Fitting a helical minibinder to an OTU domain

The surface this binder covers on its target, an OTU domain-containing protein, is a largely hydrophobic patch of helices bordered by loops and a few charged side chains. The binder has 83 residues in three helices, the first two of which make most of the contacts. All structures and outcomes here come from a prediction model, not from measurement, and real binding may differ.

Target sequence: MPNLGESFTKIDVPADGSCLFWAVALAYLTPVKNNDALFRQRYEALFGNGETVTQGLDHIKNLVQNYNTYDDTFVDLVRNTFRSRVVDHIRSHENEFRAFVEGESGRSFDDYLQDMKNPNTWGGEPEIRAMSTMLGADNHQRIS

Starting binder: MGADSLIAILLNFIAKIERKIKSFGITRKRTQALLHAAVSNAVGILNEVDDDPDSEEEMEKVEEKFEEVVEEVDELLEENERR

Substitutions are always in the binder. Each variant is built from and compared with the reference, the best design so far.

1. What does N47A/D51E/E68K do? Binder N47 in helix 2 touches target I11 and hydrogen-bonds to target Y67, loop residue D51 hydrogen-bonds to target N34, and E68 in helix 3 has no regular partner. Prediction: the variant ranks better and becomes the reference. A47 stays against target Y67, E51 grazes target P31, and K68 reaches target F8. Binder S40, E48 and D52 also gain contacts, so the benefit may be spread across the interface.

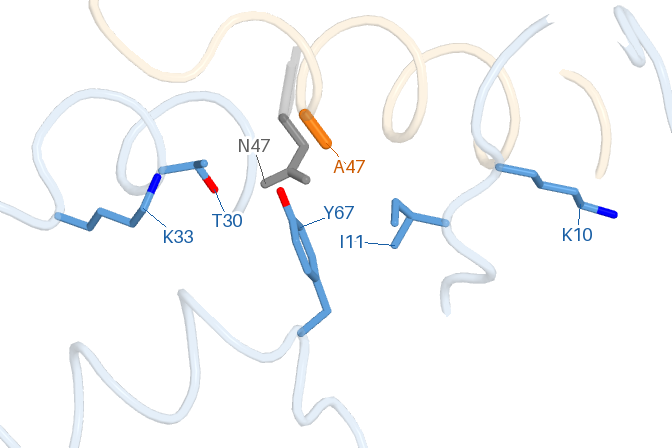
N47A near target I11 and Y67, with the old side chain gray, the new one orange and target residues blue. Throughout, dashed lines are the polar contacts of just the one model drawn; only those that persist from model to model count as bonds in the text.

2. How does R19F/Q32L fare? Binder R19 in helix 1 forms a salt bridge with target E125, and Q32 in helix 2 rests on target W122. Prediction: it ranks worse. L32 keeps the tryptophan contact, but F19 finds no partner, making the lost charge pair a likely cause.

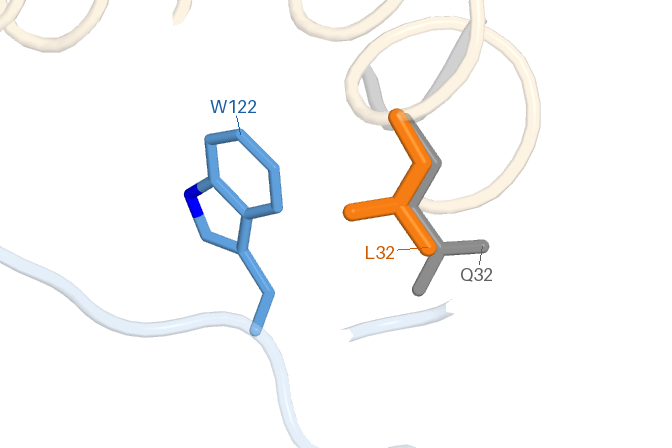
Q32L beside target W122.

3. What about L35F/S40N/D52A? In helix 2, L35 touches target W122, while S40 meets target K10 and the V13 backbone. Loop residue D52 pairs with target R42. Prediction: binding is less likely, by the model. F35 adds target C19 and N40 hydrogen-bonds to target D12, but binder H36 loses its own bond to that aspartate. Alanine also removes the salt bridge, and these losses may outweigh the gains.

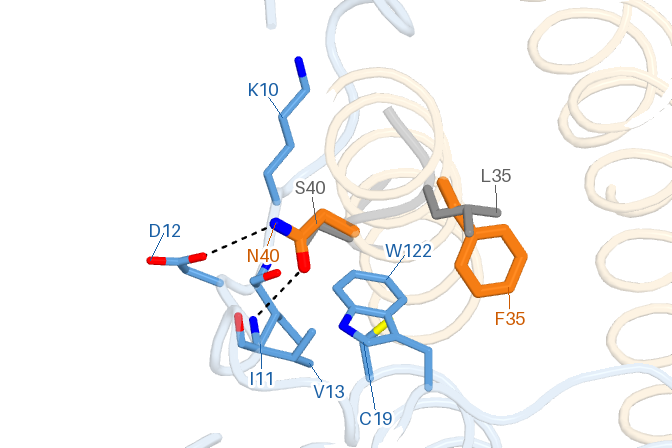
S40N and L35F with target K10, D12, V13, C19 and W122.

4. Does R19W/E72R/L76M help or hurt? R19 pairs with target E125. In helix 3, E72 hydrogen-bonds to the backbone of target G5, and L76 touches target L4. Prediction: the set is expected to be harmful. R72 lies against target L4, but W19 and M76 both disengage. Losing polar bonds together with a hydrophobic contact could explain the drop.

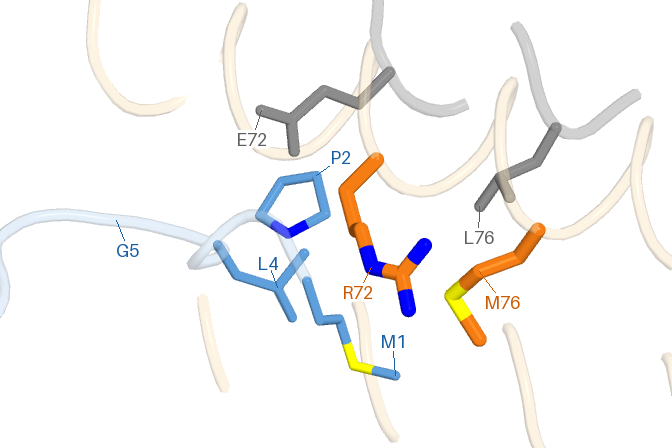
E72R and L76M near target L4 and G5.

5. What follows from A3Q/I7V? A3, in the opening loop, brushes target R42, and I7 in helix 1 sits against target A27, Y28 and A137. Prediction: this ranks worse. Q3 reaches target P31 and R42, but the shorter V7 loses target A137, suggesting a less well filled hydrophobic site.

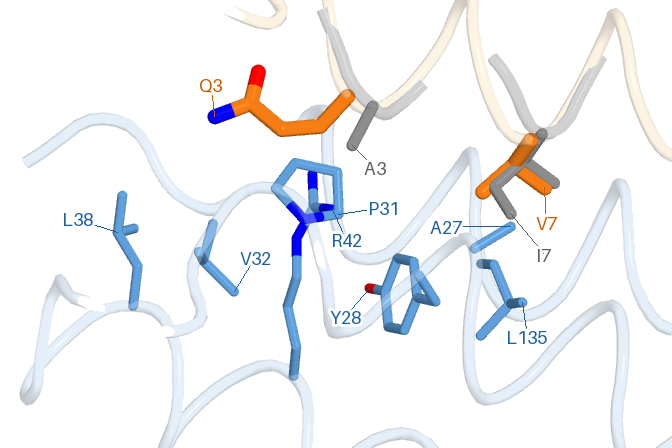
I7V and A3Q with target A27, Y28, P31 and R42.

6. Where does I7G/E51F land? I7 occupies that same site, while E51 only skims target P31. Prediction: it ranks far worse. F51 finds target V32 and L38, but G7 retains almost no contact. Glycine probably leaves a cavity and may also loosen the helix.

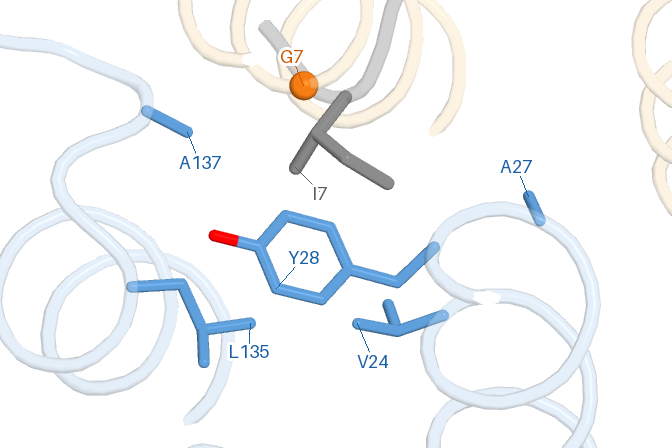
I7G among target A27, Y28 and A137.

7. What is the effect of L11Y/A37T/N41Q? L11 in helix 1 nestles against target I128, M131 and S132. In helix 2, A37 touches target P2 and L4, and N41 hydrogen-bonds to that leucine's backbone. Prediction: the model makes binding much less likely. Y11 keeps only target I128, T37 loses its contacts, and Q41 just grazes target T9. Both helices lose packing, so the tyrosine cannot be singled out.

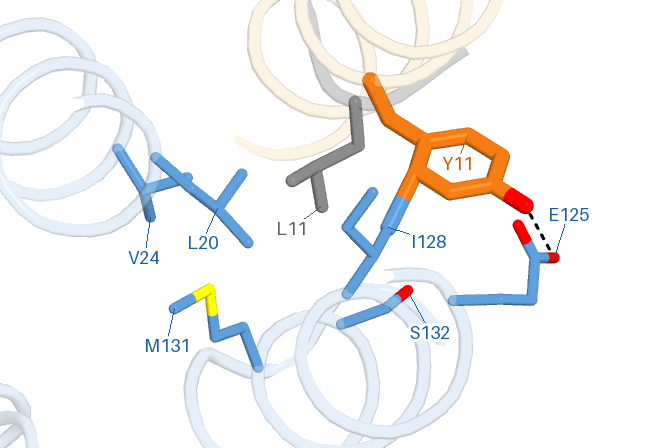
L11Y with target I128, M131 and S132.

8. How about L10K/E18L, both in helix 1? L10 covers target A23 and V24, while E18 lies at the fringe of target G123 to E125 and I128. Prediction: the pair is expected to be very harmful. The binder shifts, with K10 bonding to the backbone of target A27 and L18 meeting target L20. Binder I14 loses target L20 and I128. A charge on this nonpolar patch plausibly contributes to the displacement.

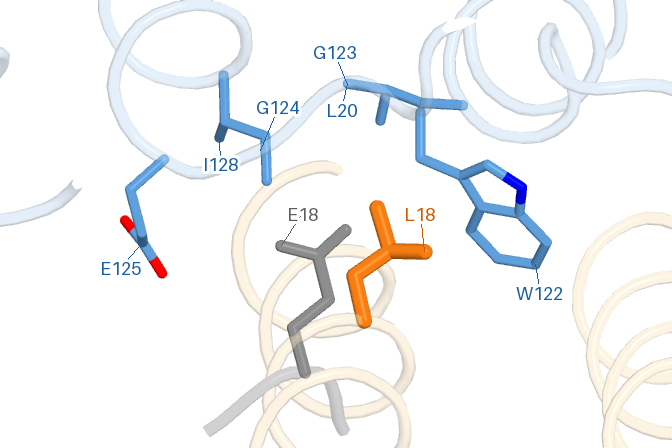
E18L near target L20, G123, G124, E125 and I128.

9. What happens with R19W/D50N/E72D? R19 and E72 bond to target E125 and G5, respectively, and loop residue D50 lightly contacts target T30, P31 and K33. Prediction: the variant ranks worse. N50 hydrogen-bonds to target K33 and D72 touches target L4, but W19 again has no lasting partner. The missing salt bridge is a shared suspect in variants 2, 4 and 9.

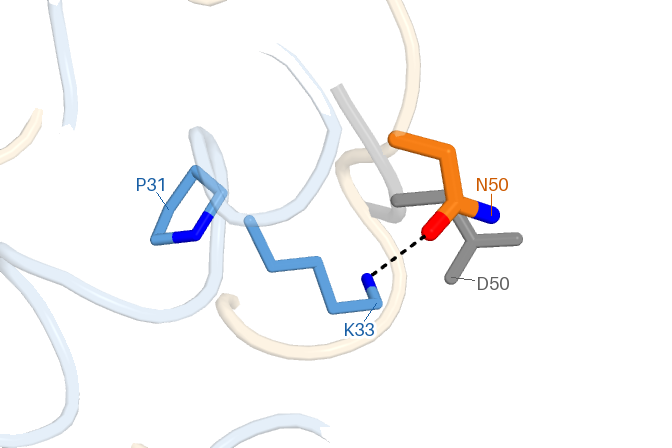
D50N beside target P31 and K33.

10. Does E48L/E51V change things? E48 in helix 2 hydrogen-bonds to target T9, and E51 skims target P31. Prediction: binding is less likely, by the model. Neither new side chain engages the target, and binder D52 loses its salt bridge to target R42. Polar contacts seem to be given up for no new packing.

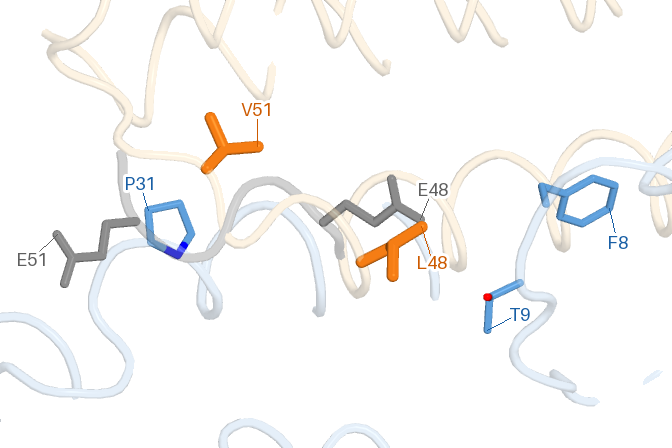
E48L and E51V with target F8, T9 and P31.

11. How does L11Y/V39I/D52E compare? L11 contacts target I128, M131 and S132, V39 in helix 2 touches target C19, and D52 pairs with target R42. Prediction: it ranks worse. Y11 adds target V24 and a hydrogen bond to the target S132 backbone, I39 adds target A23, and E52 preserves the salt bridge. Although binder H36 loses packing against target V13, the contacts do not readily explain the result.

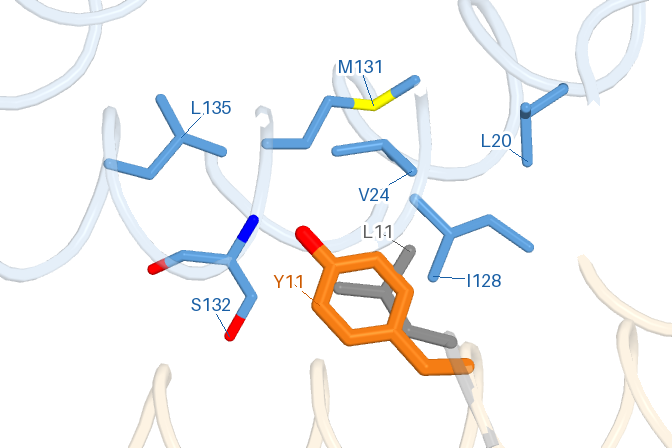
L11Y among target V24, I128, M131 and S132.

12. And L11F/L34Q? L11 has the same partners as before, and L34 in helix 2 brushes target L4. Prediction: this ranks far worse. F11 trades target I128 for V24, and binder Q34 and A37 lose touch with target L4. Together with the tyrosine variants, this suggests that a ring fits position 11 poorly, though none isolates it.

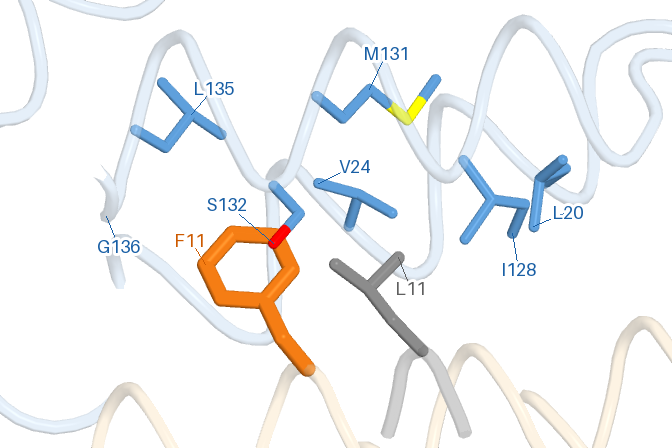
L11F among target V24, I128, M131 and S132.

13. What comes of A8L/A38M/V43H? A8 in helix 1 and A38 in helix 2 graze target A137 and L4, respectively, while V43 sits against target I11, V13 and A23. Prediction: binding is far less likely, and the model cannot place the binder reliably. A larger, polar histidine may not fit the valine's site, but there are no dependable contacts to check.

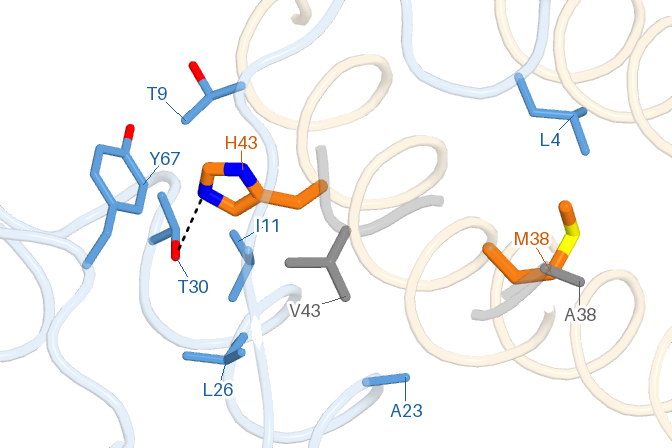
V43H and A38M with target L4, I11, A23 and L26.

14. What does L10F/E48Q do? L10 covers target A23 and V24, and E48 hydrogen-bonds to target T9. Prediction: the variant ranks far better and becomes the reference. F10 keeps both partners and extends to target A27, whereas Q48 loses the hydrogen bond and only brushes target V64. Binder A47 gains a backbone hydrogen bond to target K33. The small alanines probably leave room for a broad ring, although neither substitution is tested alone.

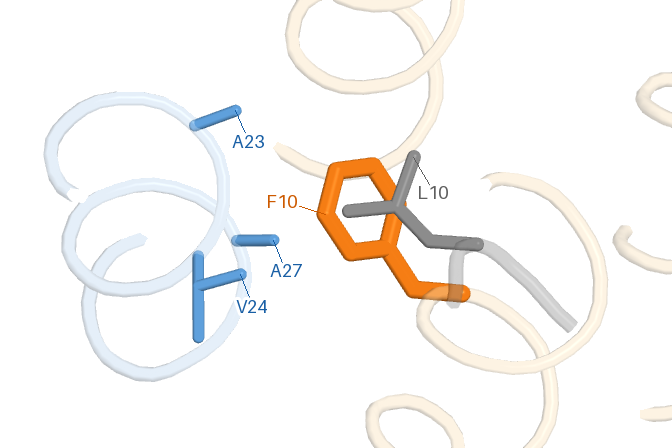
L10F with target A23, V24 and A27.

15. How does Q32H/N41Y fare? Q32 rests on target W122, and N41 on target L4. Prediction: the pair is expected to be harmless, ranking about level, and the reference stays. H32 keeps the tryptophan contact and Y41 moves to target S7, suggesting that these positions tolerate some variety.

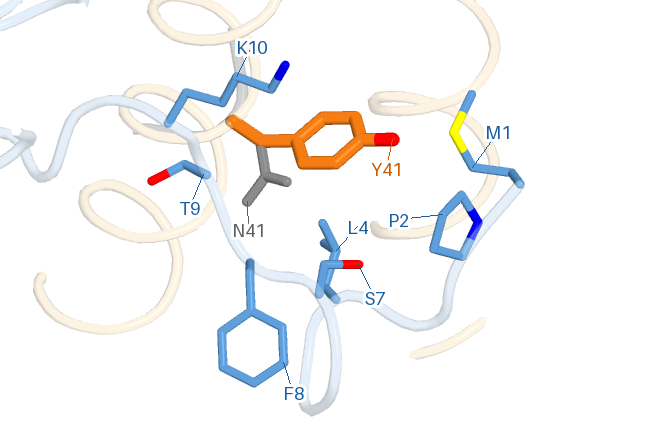
N41Y near target L4 and S7.

16. What about E18P/I45L? E18 borders target G123 to E125 and I128, and I45 in helix 2 skims target F8 and T9. Prediction: it ranks far worse. Neither new residue holds a contact, and the binder shifts, separating its L11 and I14 from target M131 and I128. Proline lacks a backbone hydrogen-bond donor and may distort helix 1.

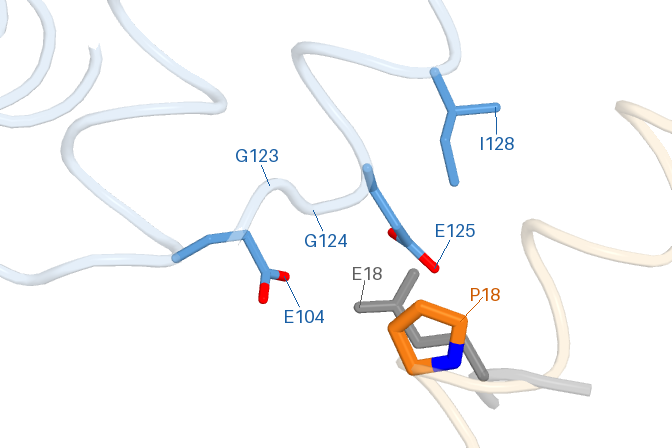
E18P near target G123, G124, E125 and I128.

17. Where does L6A/V43A/L46K land? L6 in helix 1 touches target P31. In helix 2, V43 contacts target I11, V13, A23 and L26, and L46 meets target A27. Prediction: the set is expected to be very harmful. A6 loses contact and A43 keeps only target I11 and A23. K46 bonds to the target A27 backbone but approaches target R42, so thinner packing and charge repulsion may both contribute.

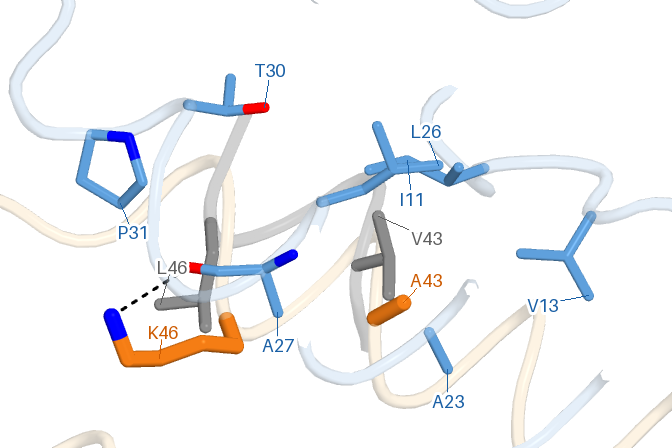
V43A and L46K with target I11, V13, A23, L26 and A27.

18. What is the effect of A8G/H36R/L46M? A8 touches target A137 and L46 touches target A27. H36 in helix 2 lies against target V13, A15 and C19, hydrogen-bonding to the valine's backbone. Prediction: the ranking is essentially unchanged, and the reference stays. G8 makes little contact, but R36 preserves the hydrogen bond and M46 covers target A27 and P31, which may explain the tolerance.

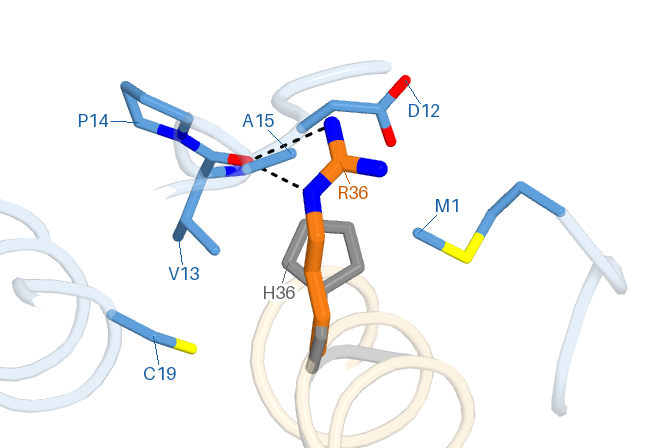
H36R with target V13, A15 and C19.

The best design is variant 14, which carries L10F/N47A/E48Q/D51E/E68K. It ranks far better than the start and has a confidently predicted interface.

Final binder: MGADSLIAIFLNFIAKIERKIKSFGITRKRTQALLHAAVSNAVGILAQVDEDPDSEEEMEKVEEKFEKVVEEVDELLEENERR

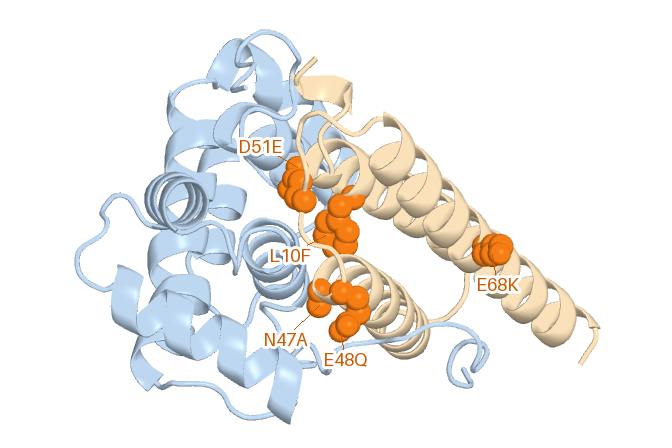
The final complex, with the target pale blue, the binder pale orange and side chains that differ from the start as orange spheres.

The predictions favor a hydrophobic face on helix 1: isoleucine at 7 against target A27 and Y28, phenylalanine at 10 across target A23, V24 and A27, leucine at 11 by target M131, and isoleucine at 14 on target L20 and I128. On helix 2, they favor valine at 43, a nonpolar side chain at 46, and a hydrogen-bond donor at 36 for the target V13 backbone. At the rim, binder D50 and E51 complement target K33 and R42, while positions 32 and 41 appear more permissive.

Because the substitutions come in groups, the cautions are inferences. The model disfavors variants that shrink 7 or 43, put rings at 11 or 19, bring lysine to 10 or 46 or histidine to 43, or place proline in helix 1.